# Redesigning a phosphohydrolase minibinder, step by step

The target is a phosphohydrolase from Pogseptimavirus, or possibly one domain of it.

Target sequence: MKKEKLAELVARGAHKGQKYGGYDYDYHLEMVVGMARFLYPESPKLGLILQGCWLHDVVEDTDLSLDDLRDMGFHHEVVKAVSLVTKDEKYVKDKHFLYLASIAQDNLAFKVKVADTMANLQQNVREGNYSGVRKYTIQLKELHEAKSQRSTHV

Starting binder: NRKRRIEDIEEIEYFFFYARVLYQIIRELKQKVSRENEKLSPEERKERREEASEILDDAFEVIRSFRRTLRELIRELRRQ

Folding the sequences together gives this model.
């Protein structure tokens, strides 16, 4: 079984019964994966990016652990990206920018998080939830500021 | 310099696709706001307009920020 298909099946199974607004959680996952295809069509790592997109919330929102993902045989780059996009107490509860900065240090995690943020932005536009539109517009700006600060120009 | 040039090209490609997607979403936002405003009374439209303007300004500032980054990358490539 290809790892991209495995990531899809694992994520759909793990999030079963969960909701994203008025939709099944699968709807959100499909939007994020679709967004990554639009954002990164030429990337030689698109397959890894899509795996990260399918799995991006499984550790945060389900009983699966990073070790479970390793035991399933996912590439270490995918597991690292999932780890970085998963919030935990080690990344300081109230320091949103530090969380995004840690993501921006890894190219795969960054691309997954941008796809997720874009998908959320698009959905909030469709729903007319303007506080959400503002939130995710600002988050896109913050992600790219964090990435720019990683690439120091000396 | 060859490795750095490849990384610069990859960054330019990213910003190209990123900007395309973001512009499409912003157009959807403008259409959504316009459709909702058609259903509102004149007084309701007045109240809604300020909020929509702020949201659109924030979205366009994101695009302007990335256009500045792209121009800087192009200038660096031209110096080589």

Every structure and outcome here is a computed prediction, and none comes from a binding experiment.

## Step 1

Q: What happens on changing the binder's tyrosine 14 to isoleucine, in its first helix?

A: The replacement is predicted to be damaging. Tyr14 lies against the target's Tyr40, Phe110 and His144 and hydrogen-bonds to that histidine. Isoleucine has neither a ring nor a polar tip, which may be why the variant cannot be placed reliably. The starting design remains the current lead.

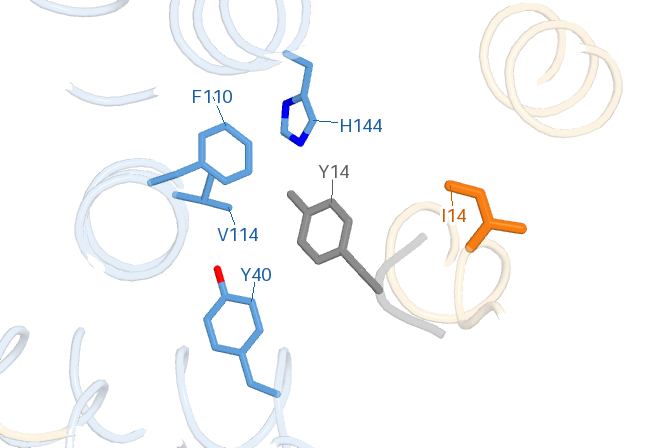
Tyrosine 14 (gray) to isoleucine (orange), overlaid on the earlier pose, with target residues Tyr40, Phe110 and His144 in blue. Only one of the repeated predictions is pictured each time, with dashes for its possible hydrogen bonds; the text follows the consensus of the predictions, so the two can differ.

## Step 2

Q: What about glutamate 11 to aspartate with valine 62 to lysine?

A: The pair is predicted to be severely damaging. Binder Glu11 has no consistent partner, while Val62, in the second helix, rests against target Lys141. Repulsion between lysines is plausible, but neither replacement is tested alone.

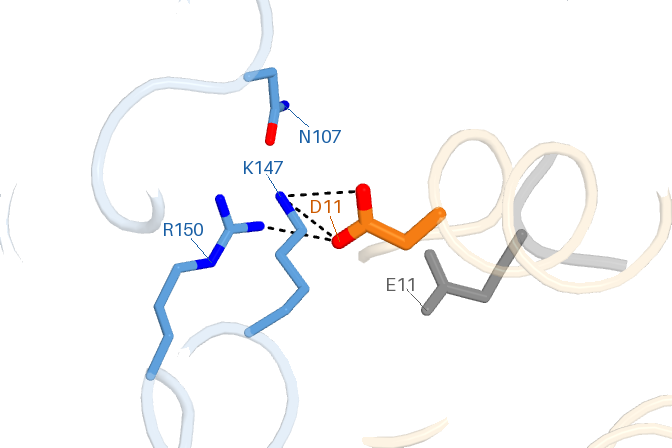
Glutamate 11 to aspartate, with target Asn107, Lys147 and Arg150.

## Step 3

Q: How do phenylalanine 15 to methionine and leucine 22 to aspartate fare?

A: Together they are predicted to be highly damaging. In the current lead, Phe15 only grazes target His144, and Leu22 meets target Met118. Burying a charge beside that oily side chain could be costly, though the lost ring may also matter.

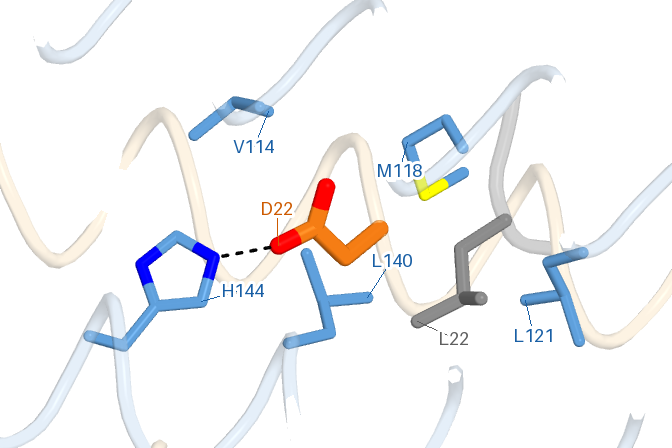
Leucine 22 to aspartate, with target Met118, Leu121 and Leu140.

## Step 4

Q: What follows from tyrosine 14 to leucine, lysine 32 to glutamine and isoleucine 55 to tyrosine?

A: The prediction is strongly damaging. Besides Tyr14's contacts, the binder risks Lys32's hydrogen bond to the target's Arg126 backbone and Ile55's fit against target Tyr130 and Val133. No dependable structure emerges, and the causes cannot be separated.

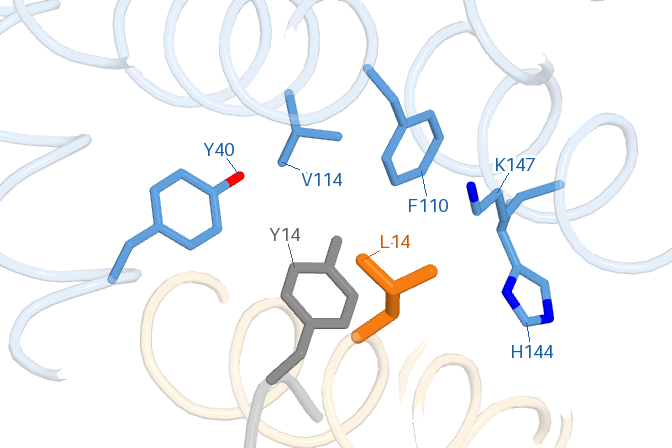
Tyrosine 14 to leucine, with target Tyr40, Phe110 and His144.

## Step 5

Q: What is the effect of isoleucine 25 to phenylalanine plus aspartate 58 to glutamate?

A: The combination is predicted to be tolerated, with little net change, and is not kept. Binder Phe25 retains contact with target Leu121 and Gln122 and adds Met118. Binder Glu58 gives up aspartate's salt bridge to target Arg134 and only brushes Thr137. Farther away, binder Tyr14 trades target Phe110 and His144 for Lys111. Gains and losses appear to cancel.

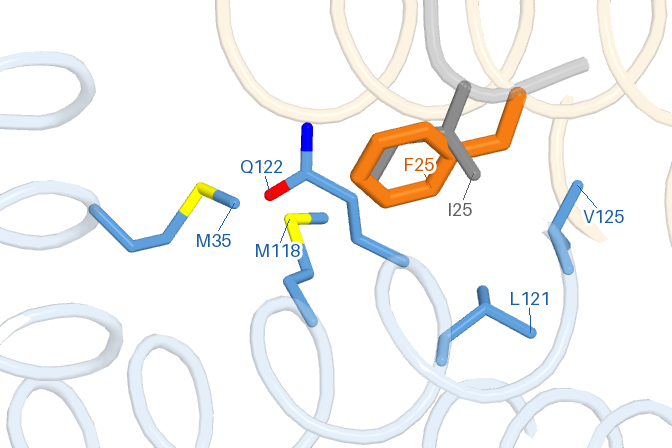
Isoleucine 25 to phenylalanine, with target Met118, Leu121 and Gln122.

## Step 6

Q: How does the binder respond to glutamate 36 to asparagine, late in its first helix?

A: This is predicted to be severely damaging. Glu36 hydrogen-bonds to target Tyr130. Asparagine can also form hydrogen bonds, but it is shorter and uncharged, so it may not reach or hold that partner.

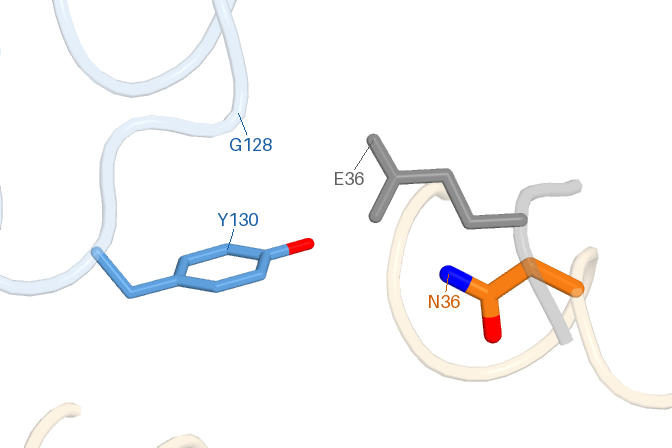
Glutamate 36 to asparagine, with target Gly128 and Tyr130.

## Step 7

Q: What about glutamate 36 to glycine, glutamate 51 to aspartate and glutamate 76 to leucine?

A: A very damaging effect is predicted. Binder Glu36 and Glu51 both contact target Tyr130, while Glu76 has no lasting contact. Glycine removes a hydrogen-bonding side chain and tends to loosen helices, and aspartate shortens the reach. Either could contribute.

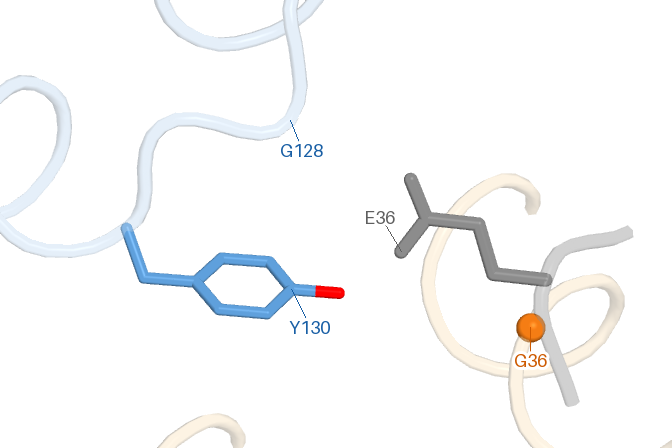
Glutamate 36 to glycine, with target Gly128 and Tyr130.

## Step 8

Q: What does phenylalanine 17 to asparagine do in the first helix?

A: It is predicted to be tolerated, about level with the current lead, which stays. Binder Phe17 covers target Leu39, Pro41 and Glu42, whereas asparagine keeps only Leu39. New contacts from binder Ile25 to target Met118 and Val125 may offset losses here and nearby.

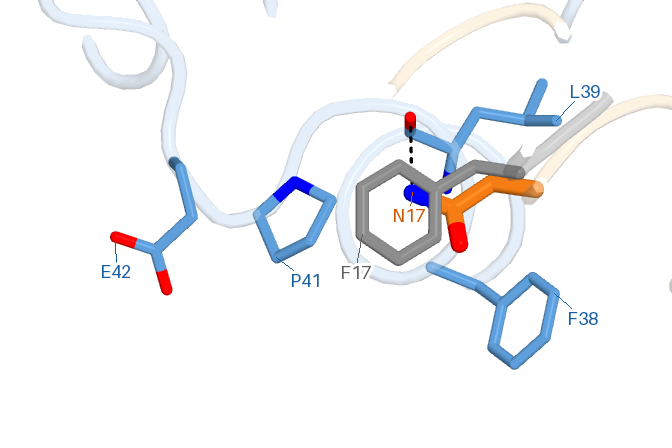
Phenylalanine 17 to asparagine, with target Leu39, Pro41 and Glu42.

## Step 9

Q: How do phenylalanine 17 to leucine, leucine 29 to isoleucine and isoleucine 55 to leucine turn out?

A: The set is predicted to be highly damaging. Binder Leu29 and Ile55 flank target Tyr130, also touching its neighbours Val125 and Val133, respectively. All three replacements stay hydrophobic, suggesting that shape matters, though no single position can be blamed.

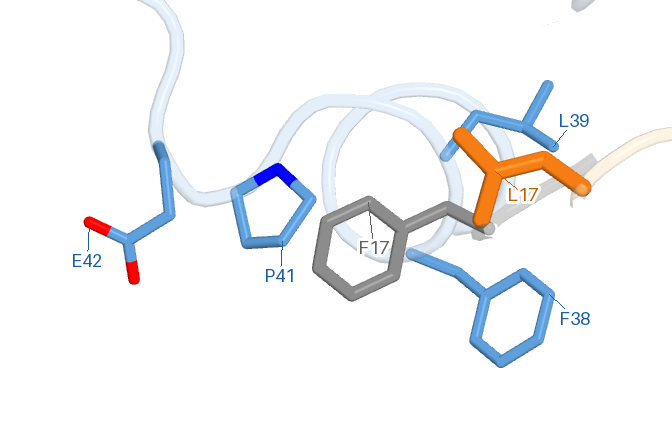
Phenylalanine 17 to leucine, with target Leu39, Pro41 and Glu42.

## Step 10

Q: What comes of isoleucine 55 to glutamate, in the second helix?

A: It is predicted to be severely damaging. Binder Ile55 nestles against target Tyr130 and Val133. A carboxylate there would probably shed water without enough polar contact to compensate.

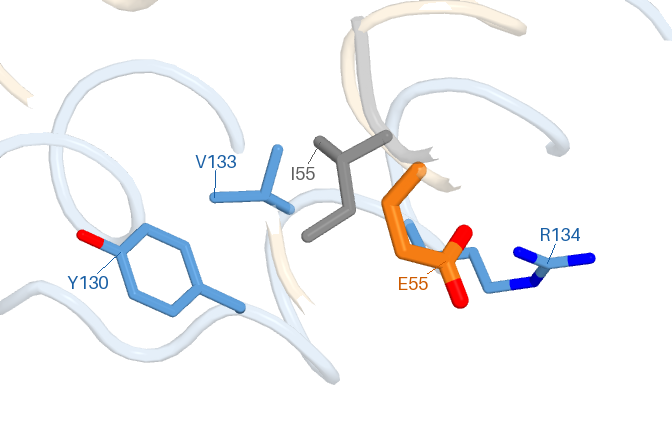
Isoleucine 55 to glutamate, overlaid on the earlier pose, with target Tyr130, Val133 and Arg134.

## Step 11

Q: What does isoleucine 25 to phenylalanine do by itself?

A: Alone, it is predicted to be strongly damaging. The ring may crowd target Leu121 and Gln122, where isoleucine fits. Its tolerance in step 5 seems to depend on binder Glu58, for reasons the contacts do not reveal.

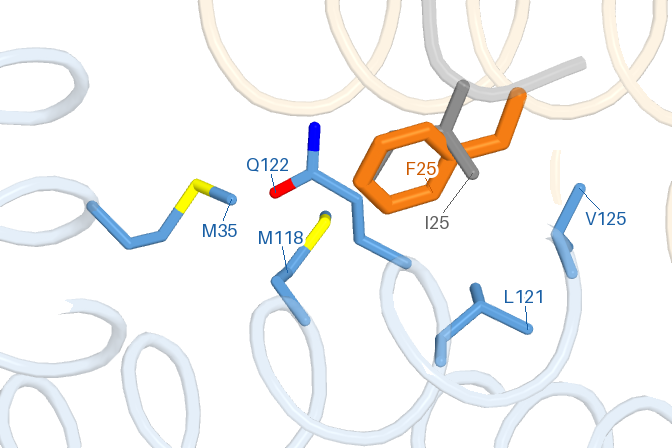
Isoleucine 25 to phenylalanine, with target Met118, Leu121 and Gln122.

## Step 12

Q: What about glutamate 10 to glutamine, glutamate 13 to asparagine and valine 33 to threonine?

A: These first-helix replacements are predicted to be very damaging together. The glutamates only skim target Pro44 and Glu42, while binder Val33 leans on target Tyr130. Threonine's hydroxyl might disturb that nonpolar contact, but the lost charges cannot be ruled out.

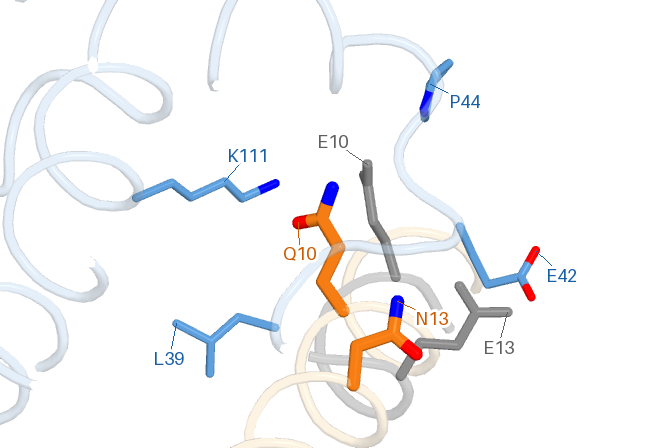
Glutamate 10 to glutamine and glutamate 13 to asparagine, overlaid on the earlier pose, with target Glu42 and Pro44.

## Step 13

Q: How does glutamate 36 to lysine fare?

A: Reversing the charge is predicted to be severely damaging. Lysine is long but, unlike glutamate, cannot accept a hydrogen bond from target Tyr130. With the asparagine and glycine results, this suggests the position needs both reach and an acceptor.

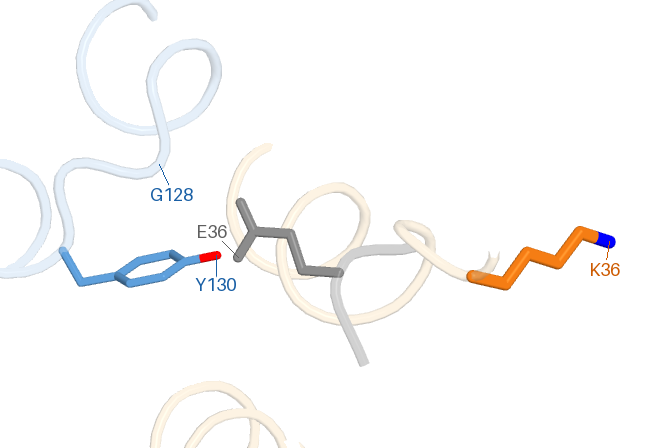
Glutamate 36 to lysine, overlaid on the earlier pose, with target Gly128 and Tyr130.

## Step 14

Q: What happens with valine 21 to tryptophan, midway along the first helix?

A: The predicted effect is highly damaging. Binder Val21 sits among the target's Met35, Phe38, Leu39 and Met118. This hydrophobic hollow probably lacks room for tryptophan's double ring.

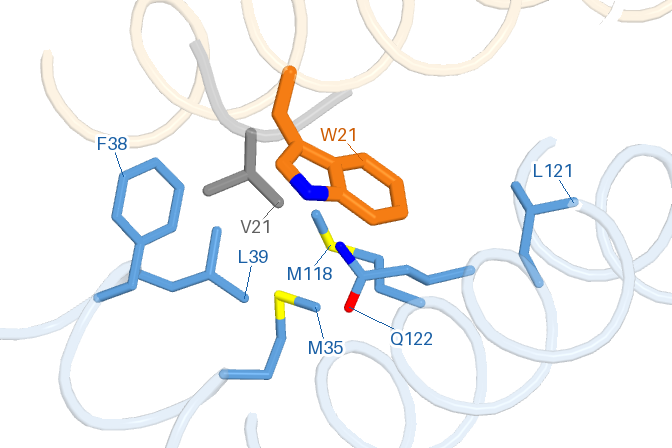
Valine 21 to tryptophan, with target Met35, Phe38, Leu39 and Met118.

## Step 15

Q: What does valine 62 to tyrosine do in the second helix?

A: It is predicted to be strongly damaging. The compact valine fits against target Lys141. Tyrosine, like the lysine in step 2, is much longer, so crowding is possible, though there is no trustworthy structure to confirm it.

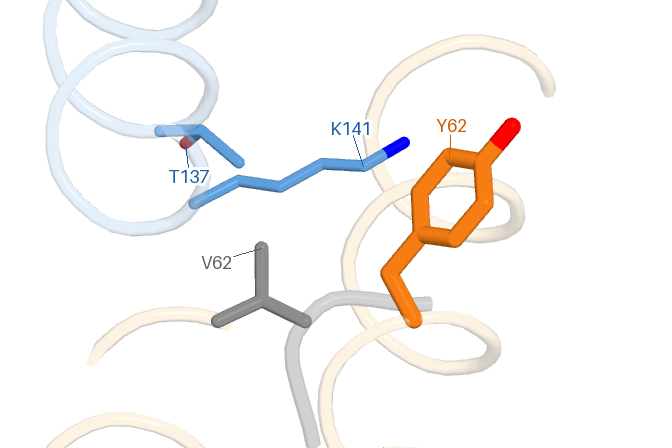
Valine 62 to tyrosine, overlaid on the earlier pose, with target Thr137 and Lys141.

## Step 16

Q: What about lysine 32 to arginine, in the first helix?

A: The replacement is predicted to be advantageous and enters the current lead. Arginine preserves the hydrogen bond to the target's Arg126 backbone and adds contact with Gly128 in the adjoining loop. Its broad, flat, positive tip may suit the backbone oxygens exposed at a helix end. Binder Glu36 and Ile55 also gain packing against target Tyr130 and Arg134, respectively.

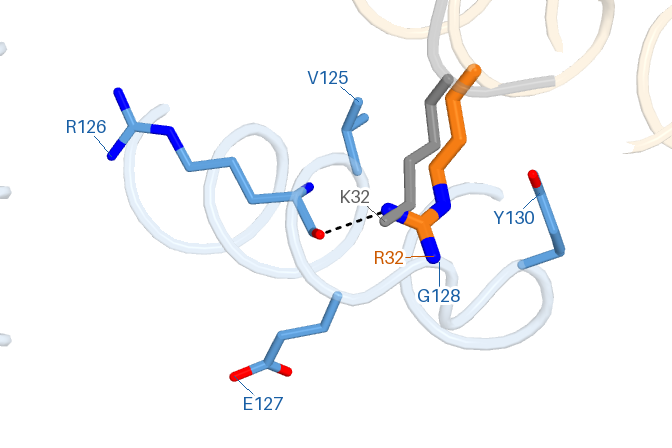
Lysine 32 to arginine, with target Arg126, Gly128 and Tyr130.

## Step 17

Q: How do glutamate 54 to threonine and phenylalanine 66 to tyrosine fare in the second helix?

A: The pair is predicted to be advantageous, and both carry forward. Binder Thr54 forfeits glutamate's salt bridge to target Arg134. However, Phe66 has no stable contact in the current lead, whereas tyrosine settles against target Met118 and His144.

The first helix adjusts too. Binder Glu11 forms a salt bridge with target Lys147, while binder Tyr14 and Tyr18 lose interactions with target His144 and gain others with Lys111 and Tyr40. These gains may outweigh the losses, but neither replacement can be credited alone.

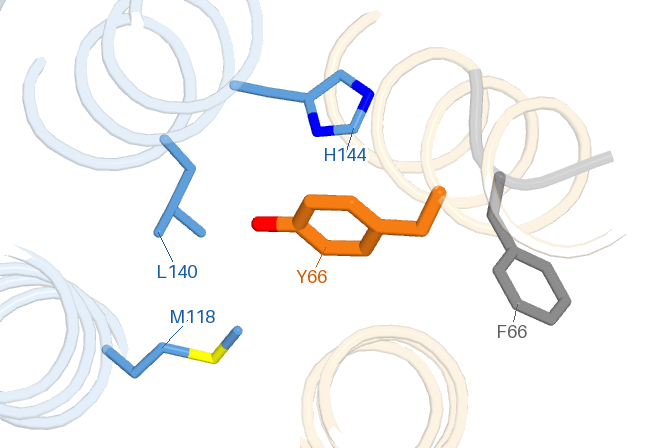
Phenylalanine 66 to tyrosine, with target Met118, Leu140 and His144.

## Step 18

Q: What is the effect of tyrosine 14 to aspartate?

A: An advantageous effect is predicted, and the replacement stays. Binder Asp14 still touches target Tyr40 and turns tyrosine's hydrogen bond with target Lys111 into a salt bridge. The isoleucine and leucine tried earlier offer no polar group, so polar pairing may matter more than bulk, although those variants had different surroundings.

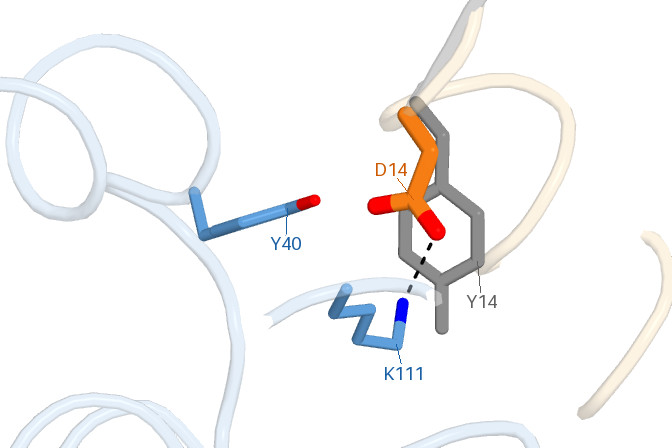
Tyrosine 14 to aspartate, with target Tyr40 and Lys111.

## Step 19

Q: What comes of arginine 20 to valine, alanine 52 to valine and alanine 59 to methionine?

A: Together they are predicted to be advantageous, and all are kept. Binder position 20 has no regular partner before or after. Val52 reaches target Tyr130, which alanine does not, and binder Met59 turns a faint touch on target Thr137 into packing against both Thr137 and Leu121. Filling gaps plausibly helps, though the shares are unknown, and binder Leu22 and Arg32 lose contact with target Met118 and Gly128.

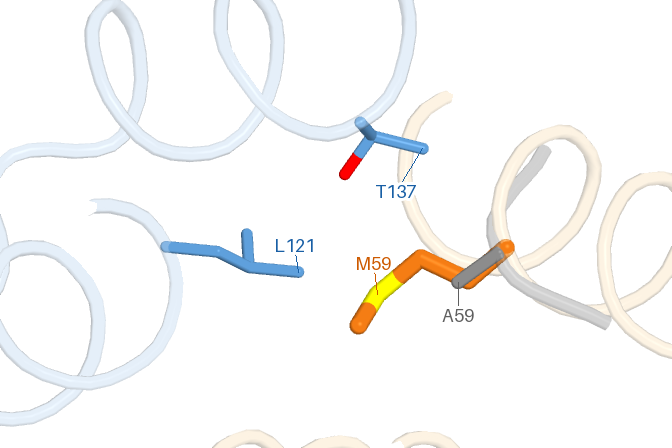
Alanine 59 to methionine, with target Leu121 and Thr137.

## The resulting design

The best design combines steps 16 to 19. It is predicted to be far better than the start, and its interface is modelled with confidence.

Final binder: NRKRRIEDIEEIEDFFFYAVVLYQIIRELKQRVSRENEKLSPEERKERREEVSTILDDMFEVIRSYRRTLRELIRELRRQ

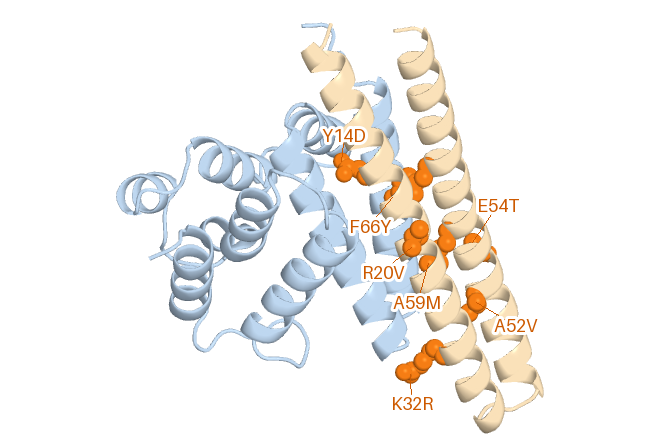
The final complex, with the target pale blue, the binder pale orange and side chains that differ from the start as orange spheres.

## What this target wants

The predictions favor a closely fitted hydrophobic core. Binder Tyr18, Val21 and Ile25 cover the target surface around Leu39, Val114 and Leu121. Binder Leu29, Val33 and Ile55 surround target Tyr130, with binder Glu36 supplying a long hydrogen-bond acceptor. Val52, Met59 and Tyr66 extend the binder's packing, though each is favored only as part of a combination.

Around that core, the models prefer matched polar groups: aspartate at binder position 14 for target Lys111, and arginine at 32 for the target's Arg126 backbone. The binder's acidic residues 11, 28, 58 and 61 pair with target Lys147, Arg126, Arg134 and Lys141. Its Phe17 ring and Glu54 salt bridge appear dispensable.

The predictions argue against large aromatics introduced alone at binder positions 21, 25 or 62, isoleucine at 14, a negative charge at 55 and possibly 22, and giving up the glutamate at 36.